Substitutions in a minibinder against acyl carrier protein

The target is acyl carrier protein from Alphaproteobacteria: MASVKEIVLGAIKDINEDLDMEQFANPTDETPLYGDESELDSLSLVMLVGETEARINDEFDKAIVIASEKAMSMRNSPFRSIGALVEFIEGELAEA

The starting minibinder had this sequence: MRRRRRSRRSRRREIRSIVELAIEIVFEIIEVRDDLSIDEVIEIVEDIMDEFIEYARRLGDDYLLRILRTIPRFLIFFVLEHYRERQ

Co-folded model of the target and the binder:
């Protein structure tokens, strides 16, 4: 069973085959994902989140929603960094 | 035997183009209309995305379908931010 972080990193790696962004070559929890410190555009974020959601739900046999009203309204966006996204997904899986 | 890796990458680019078209159609409608309620904006997004989702269903393309099911939620939030800024 893959971890949440492994799944997120896998989705990023696959999307980056098309984007070739340097920030994702050697990613860490602190790697910017979306926002002022990242050049990832909104369409790419949508594609990444959709792929990640599908993989997470398949791996854990769940039906969580990553792009949710909760996620969009958080003061500290879960889309800001890889670590933030992983923490958000882990939280959603624990509540499901 | 099959070029699985290149097919997957080419397919991702095709899917990205479809998604981009859907988003552009929604924003074009919304930018020219200043008389829409929030409920009407949501309905427009859902109607447009439902057509793309039905297209993916008819193709039997599970990957495209998964991506397209995510987009309306993101798109609704981006569109509502646009409308709040105008109000």
């Amino acid at each position: 069973m893959a971890s949440v972080k492994e799944i997120v990193l896998g989705a990023i790696k696959d999307i980056n085959e098309d984007l070739d962004m340097e920030q994702f070559a050697n990613p860490t929890d602190e790697t910017p994902l979306y926002g002022d410190e990242s050049e990832l555009d909104s369409l790419s974020l949508v594609m990444l989140v959709g792929e990640t959601e599908a993989r997470i739900n398949d791996e854990f046999d769940k039906a969580i929603v990553i792009a949710s009203e909760k996620a969009m309204s958080m003061r500290n966006s879960p889309f800001r960094s890889i670590g933030a996204l992983v923490e958000f997904i882990e939280g959603e899986l624990a509540e499901a | 035997m099959r070029r699985r890796r290149r097919s997957r990458r080419s397919r991702r680019r095709e899917i990205r183009s479809i998604v981009e078209l859907a988003i552009e159609i929604v924003f074009e409608i919304i930018e020219v209309r200043d008389d829409l309620s929030i409920d009407e904006v949501i309905e427009i997004v859902e109607d447009i995305m439902d057509e793309f989702i039905e297209y993916a269903r008819r193709l039997g393309d599970d990957y495209l379908l998964r991506i397209l099911r995510t987009i309306p939620r993101f798109l609704i939030f981006f569109v509502l931010e646009h409308y709040r800024e105008r109000q």

All structures and outcomes here were computed from predicted models of the binding interface, not measured.

The first candidate carried Arg16Leu in the binder's first helix. Arg16 formed a salt bridge with the target's Asp41, hydrogen-bonded to its Ser44 and lay against its Leu43. By the model, this candidate was less likely to bind than the starting design, and it could not be placed reliably on the target. Leucine offers a greasy surface but neither charge nor a hydrogen-bonding side chain, so losing the polar contacts was the probable cause.

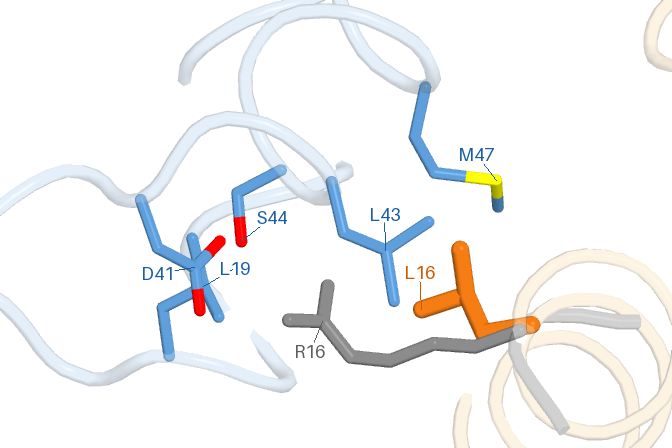
Arg16Leu laid onto the starting design's pose near target Asp41, Leu43 and Ser44, with the old side chain gray, the new one orange and target residues blue. Each close-up shows one of several predicted models, with close polar atoms joined by dashes; the text goes by what most predictions agree on, which may be fewer bonds.

Ile71Tyr changed a residue in the binder's third helix that rested on target Val46. The predicted chance of binding fell, and no dependable binding arrangement emerged. A long aromatic side chain with a hydroxyl may have fitted poorly where a compact hydrocarbon had sat. The starting design remained the current lead.

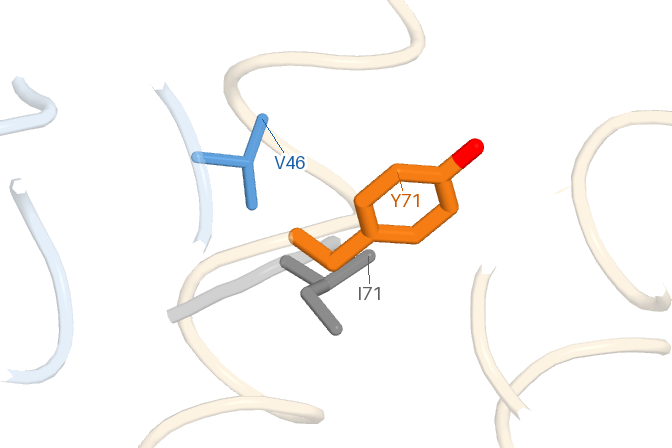
Ile71Tyr beside target Val46.

The next candidate combined Ile15Ala/Met49Ala/Arg66Ile/Phe77Leu. Binder Ile15 touched target Met47, while Met49, in the second helix, had no consistent partner on the target. Arg66 met target Ala54 and paired with Asp58, and Phe77 lay on target Met72. The model judged this combination more likely to bind, and it became the current lead.

Ala15 only grazed Met47, Ala49 stayed out of contact, Ile66 brushed Gly50 and Ala54, and Leu77 kept hold of Met72. Elsewhere, binder Arg16 and Ile67 gained contact with Met47, and Arg12 with the target's own Ile15, although binder Ile71 left Val46. Smaller side chains may have let the helices settle differently, but no individual substitution could be credited.

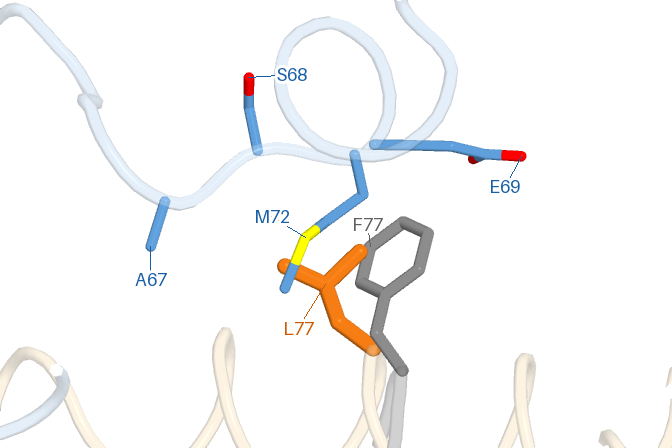
Phe77Leu near target Ala67, Ser68, Glu69 and Met72.

Arg8Tyr/Ile23Val/Ile67Met/Arg73Lys followed. Binder Arg8 sat near the like charge of target Arg55, Ile23 touched target Leu43, Ile67 covered target Met47 and Gly50, and Arg73 leaned on target Val65. This candidate was far less likely to bind, according to the model, which found no convincing placement for it. Any relief of charge repulsion may have been outweighed by disturbed packing, though the responsible substitution could not be identified.

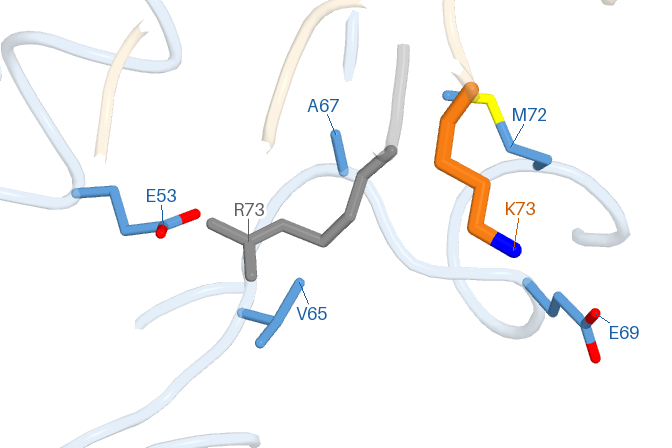
Arg73Lys near target Glu53, Val65 and Ala67.

Arg13His altered a first-helix residue that lay against target Asp18 and formed a salt bridge with it. The modelled likelihood of binding was about the same, and the current lead was kept. His13 still touched Asp18, now with a hydrogen bond, while binder Arg12 lost its packing against Asp14. One polar interaction apparently stood in for another.

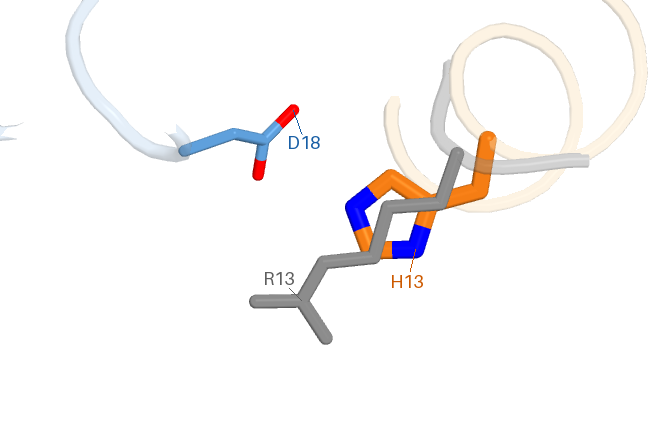
Arg13His beside target Asp18.

In the third helix, Phe78Tyr added a hydroxyl to a ring that contacted target Ser42 and Val46. Binding became less likely in the model, so the substitution was dropped. Tyr78 kept Ser42 but lost Val46. The hydroxyl may have shifted the ring off that hydrophobic partner without earning a hydrogen bond in return.

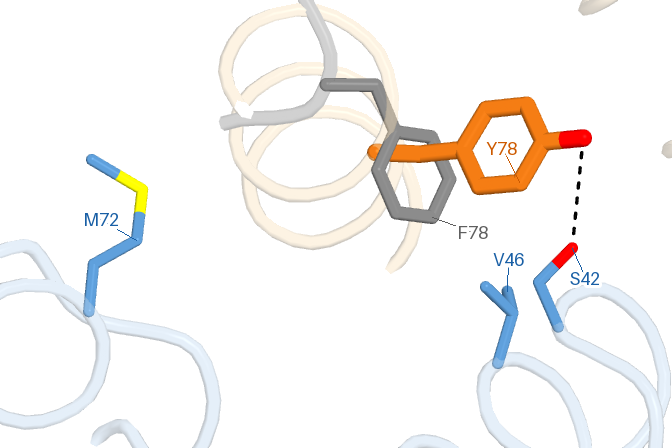
Phe78Tyr near target Ser42, Val46 and Met72.

Ser17Gly replaced a first-helix residue with no regular contact to the target. The model rated it about as likely to bind as the current lead, which stayed in place. Gly17 made no steady contact either. Glycine tends to destabilize helices, but no such cost showed in this prediction.

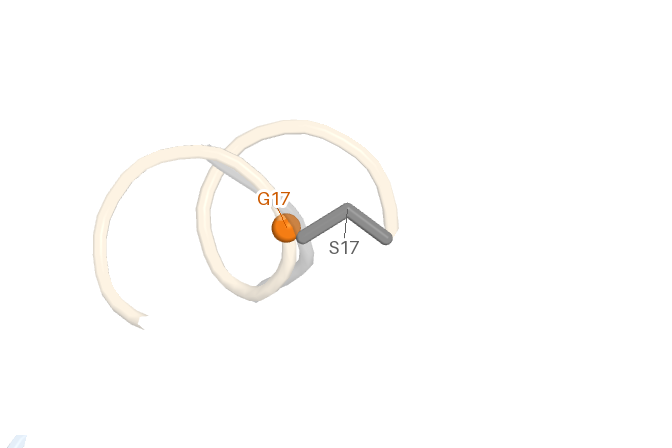
Ser17Gly, with no target residue close enough to be drawn.

Another candidate carried Arg8Gln/Ala15Val/Arg16Val/Ile66Gln. Binder Arg8 was near target Arg55, Ala15 lightly touched target Met47, and Ile66 skimmed target Gly50 and Ala54. Arg16 had polar bonds to target Asp41 and Ser44 and lay across Leu43 and Met47. The predicted likelihood of binding dropped sharply, and the candidate was set aside without a trustworthy pose. Losing Arg16 was a plausible contributor, given the earlier leucine result, but the other substitutions could have mattered too.

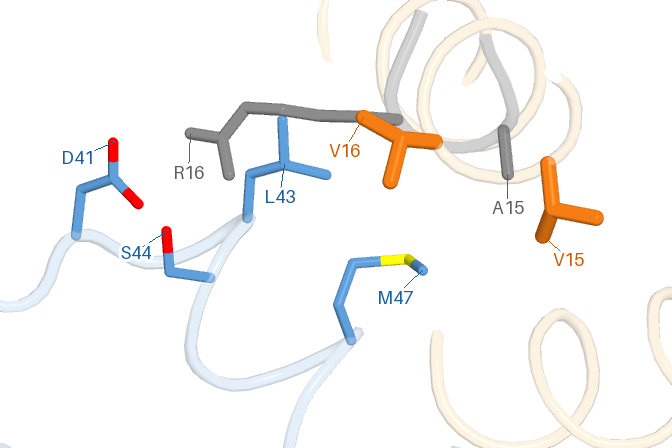
Arg16Val and Ala15Val near target Asp41, Leu43, Ser44 and Met47.

Arg12His changed a first-helix residue with many partners on the target. Arg12 formed salt bridges with Glu17 and Asp18, hydrogen-bonded to the backbone of Asp14, and lay against Asp14 and Ile15. By the model, the histidine version was less likely to bind, and it was not kept. His12 gave up those contacts and touched Met47 instead. Being shorter and mostly uncharged, it probably could not span this acidic patch.

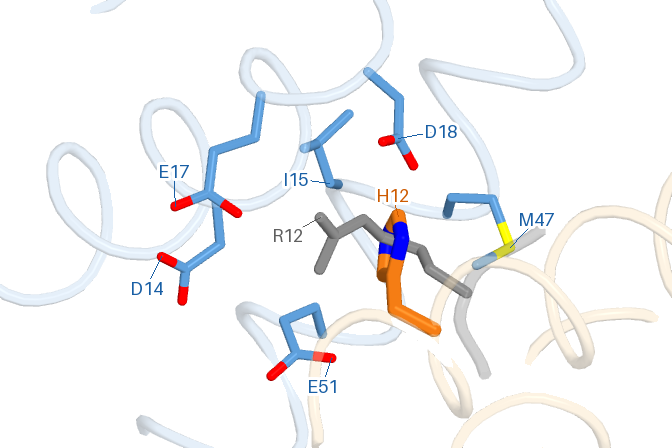
Arg12His near target Asp14, Ile15, Glu17, Asp18 and Met47.

Ile66Leu/Ile71Leu/Phe74Tyr/Leu77Val reworked the third helix. Ile66 was in light contact with target Gly50 and Ala54, Ile71 had no steady partner, and Leu77 touched target Met72. Phe74 sat among the target's Leu45, Val46, Val49 and Ala67. The combination came out less likely to bind in the prediction, leaving the current lead unchanged.

Leu66 lay against Glu51 and Ala54, Leu71 grazed Val46, and Val77 retained Met72. Tyr74 kept Val46, Val49 and Ala67 but lost Leu45. A hydroxyl in such nonpolar surroundings may have been costly, although this candidate did not isolate its effect.

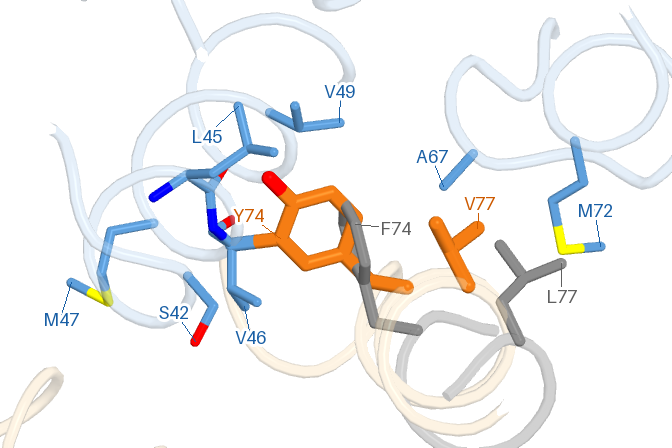
Phe74Tyr and Leu77Val near target Leu45, Val46, Val49, Ala67 and Met72.

Phe74Asp changed only the ring that sat among target Leu45, Val46, Val49 and Ala67. The model found this candidate much less likely to bind and could not settle on a pose, so Phe74 stayed. Aspartate probably failed to fill the hydrophobic site, and burying its charge there would mean shedding water with no compensating partner.

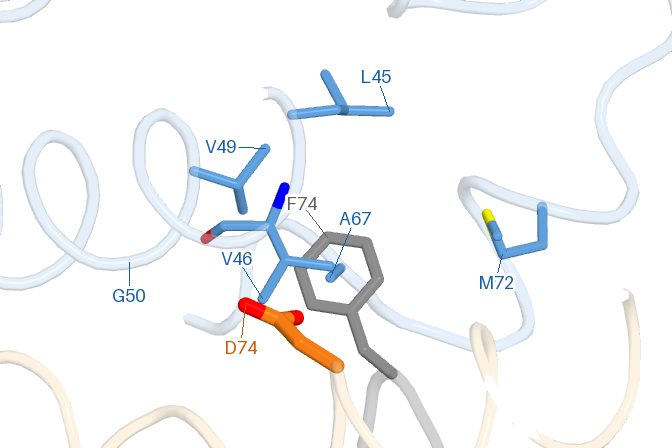
Phe74Asp near target Leu45, Val46, Val49 and Ala67.

Next came Ile66Phe/Thr70Tyr/Phe74Val/Leu77Val, all in the third helix. On the target, Ile66 brushed Gly50 and Ala54, Thr70 brushed Gly50 and Glu53, Phe74 occupied its hydrophobic site, and Leu77 met Met72. Binding was far less likely by the model, with no reliable complex, and the candidate was discarded. New rings at binder positions 66 and 70 may have crowded the target helix while valine underfilled the Phe74 site, but these effects could not be separated.

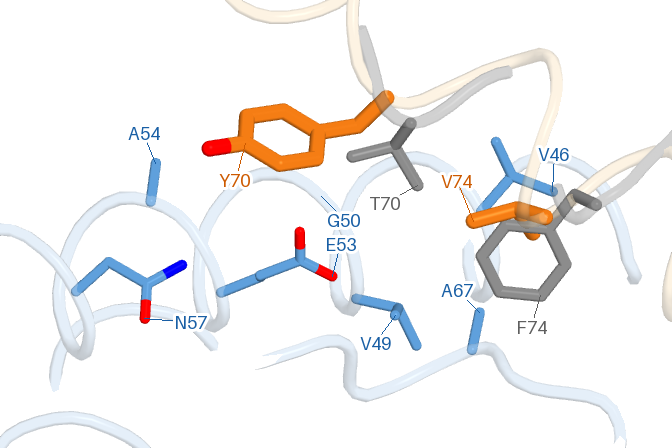
Phe74Val and Thr70Tyr near target Val46, Val49, Gly50, Glu53 and Ala67.

Arg73Phe replaced a third-helix arginine that leaned on target Val65. This candidate was far more likely to bind, by the model, and took over as the current lead. Phe73 spread across the target's Ala67, Ser68, Met72 and Phe79. Binder Thr70 also gained contact with Ala67 and binder Glu81 hydrogen-bonded to target Tyr34, while Arg12 lost its salt bridge to Asp18. The arginine had had no salt bridge to give up, and the ring probably helped by covering a largely nonpolar patch next to the Phe74 site.

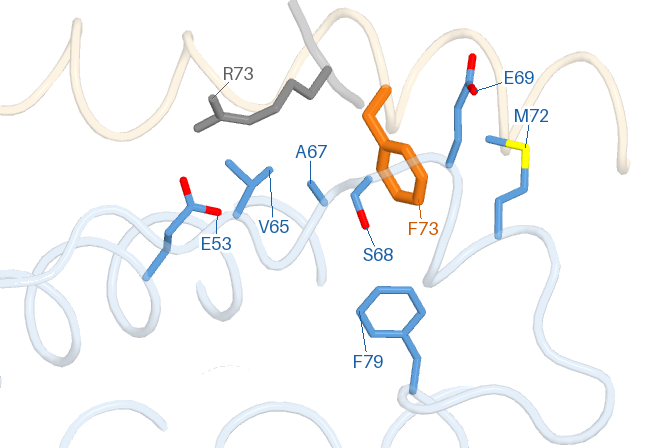
Arg73Phe near target Val65, Ala67, Ser68, Met72 and Phe79.

Arg9Lys/Ile67Leu/Phe73Asp/Phe78Trp touched both contacting helices. Binder Arg9 formed salt bridges with target Glu17 and Asp18, and Ile67 covered target Met47 and Gly50. Phe73 lay on its newly gained patch, and Phe78 met target Ser42 and Val46. The model made this candidate much less likely to bind than the current lead, and it went no further.

Lys9 scarcely reached the acidic residues, and Asp73 retained only Ala67. Leu67 kept the old partners, as did Trp78, which added a hydrogen bond to target Tyr34. Binder Phe74 picked up Met72 and Phe79, and several first-helix contacts shifted. Losing the ring at position 73 was a likely contributor, possibly along with the lost Arg9 salt bridges.

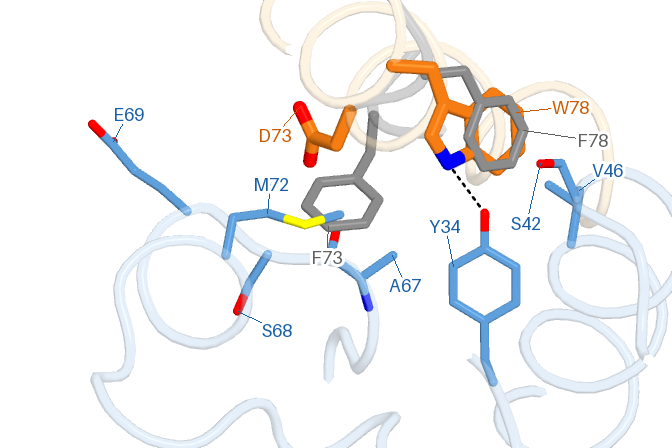
Phe73Asp and Phe78Trp near target Tyr34, Ser42, Val46, Ala67 and Met72.

Thr70Val swapped a hydroxyl for a methyl group on a third-helix residue touching target Ala67. The predicted chance of binding hardly moved, so Thr70 was retained. Val70 contacted Gly50 as well as Ala67, and binder Phe74 traded Ala67 for Phe79. Threonine and valine have similar shapes, which suggested that size mattered more here than the hydroxyl.

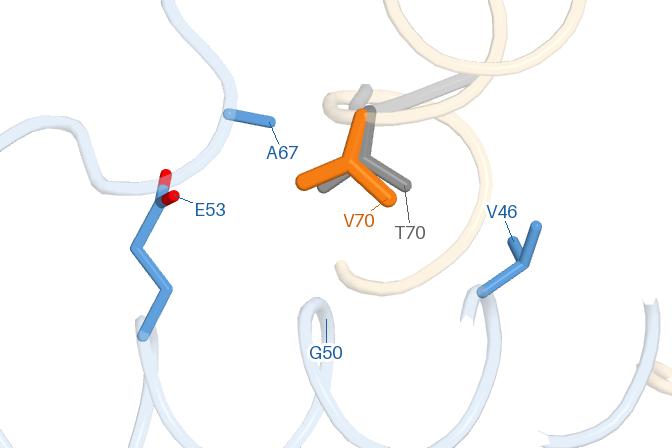
Thr70Val near target Val46, Gly50, Glu53 and Ala67.

Arg16Ile returned to the arginine that bonded to target Asp41 and Ser44 and lay over Leu43 and Met47. In the model it left the binder less likely to bind, and it was not adopted. Ile16 preserved the contacts with Leu43 and Met47 but made neither polar bond, and binder Arg12 lost touch with target Ile15. As with leucine, hydrophobic contact alone seemed unable to replace a long side chain with a charged tip.

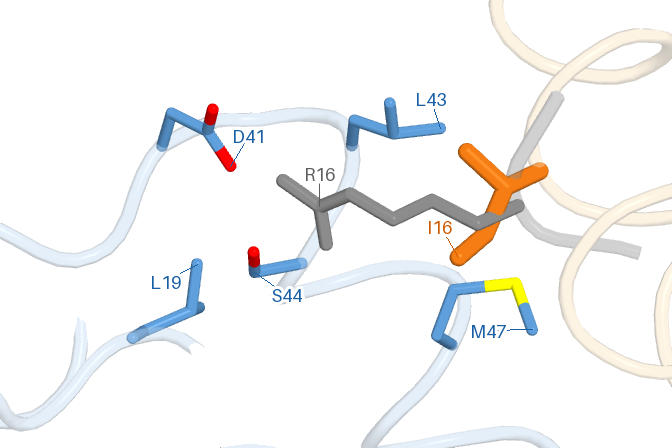
Arg16Ile near target Asp41, Leu43, Ser44 and Met47.

Val19Ala shortened a first-helix residue that rested on target Leu43 and Val46. The model judged the result more likely to bind, making it the current lead. Ala19 only grazed Leu43, but binder Tyr63 gained contact with target Ala54, and Ile66 now pressed on Gly50 and Glu53. Salt bridges from binder Arg9 to Asp18, Arg12 to Glu17 and Arg16 to Asp41 were lost. Removing bulk may have let the third helix seat more closely, though the contacts did not fully explain the gain.

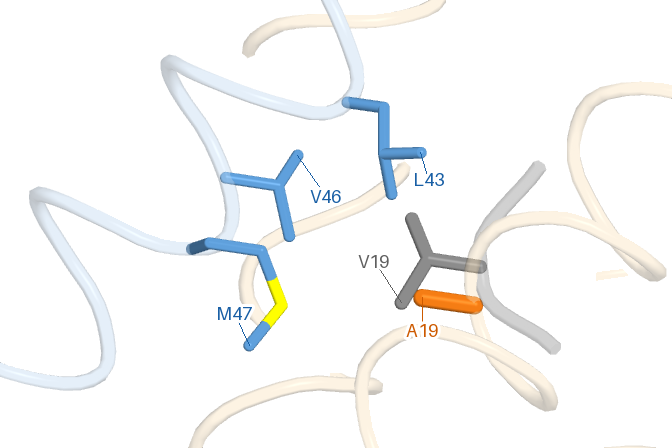
Val19Ala near target Leu43, Val46 and Met47.

That candidate was the best overall, carrying Ile15Ala/Val19Ala/Met49Ala/Arg66Ile/Arg73Phe/Phe77Leu. Its interface was confidently predicted, and by the model it was far more likely to bind than the starting design.

Its sequence was: MRRRRRSRRSRRREARSIAELAIEIVFEIIEVRDDLSIDEVIEIVEDIADEFIEYARRLGDDYLLIILRTIPFFLILFVLEHYRERQ

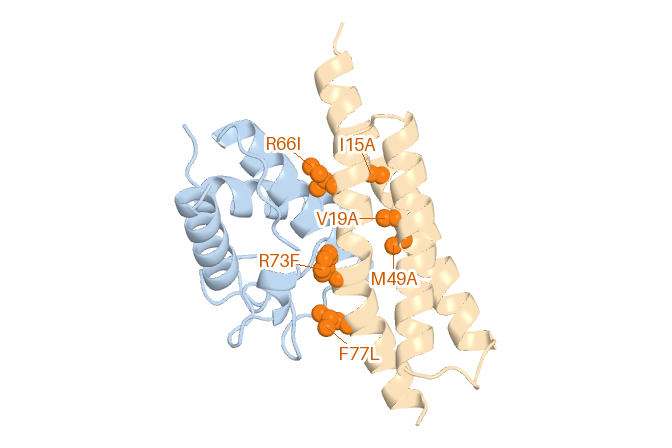
The whole final complex, with the target pale blue, the binder pale orange and side chains that differ from the start shown as orange spheres.

The predictions favored an interface carried by hydrophobic side chains on the binder's third helix. In the final design, Phe74 sat among target Leu45, Val46, Val49 and Phe79, while Phe73 covered target Ala67, Ser68, Glu69 and Met72. Phe78 met target Tyr34, Asp41, Ser42 and Leu45. Around these rings, binder Ile66, Ile67, Ile71 and Leu77 supplied aliphatic packing, and position 70 accepted either threonine or valine. Binder Tyr63 added a hydrogen bond to target Glu51, and Arg69 a salt bridge to target Glu53.

On the first helix, the predictions favored a small side chain at position 19 and arginine at positions 12 and 16, while position 13 tolerated histidine opposite target Asp18. Both arginines were preferred in earlier leads but had no salt bridges in the final model, so those particular bonds did not appear essential. The substitutions to avoid, by the model, were aspartate at position 74, tyrosine at 71 or 78, histidine at 12, and branched aliphatic residues at 16. Aspartate at position 73 also looked unfavorable, though it was tried only alongside other substitutions.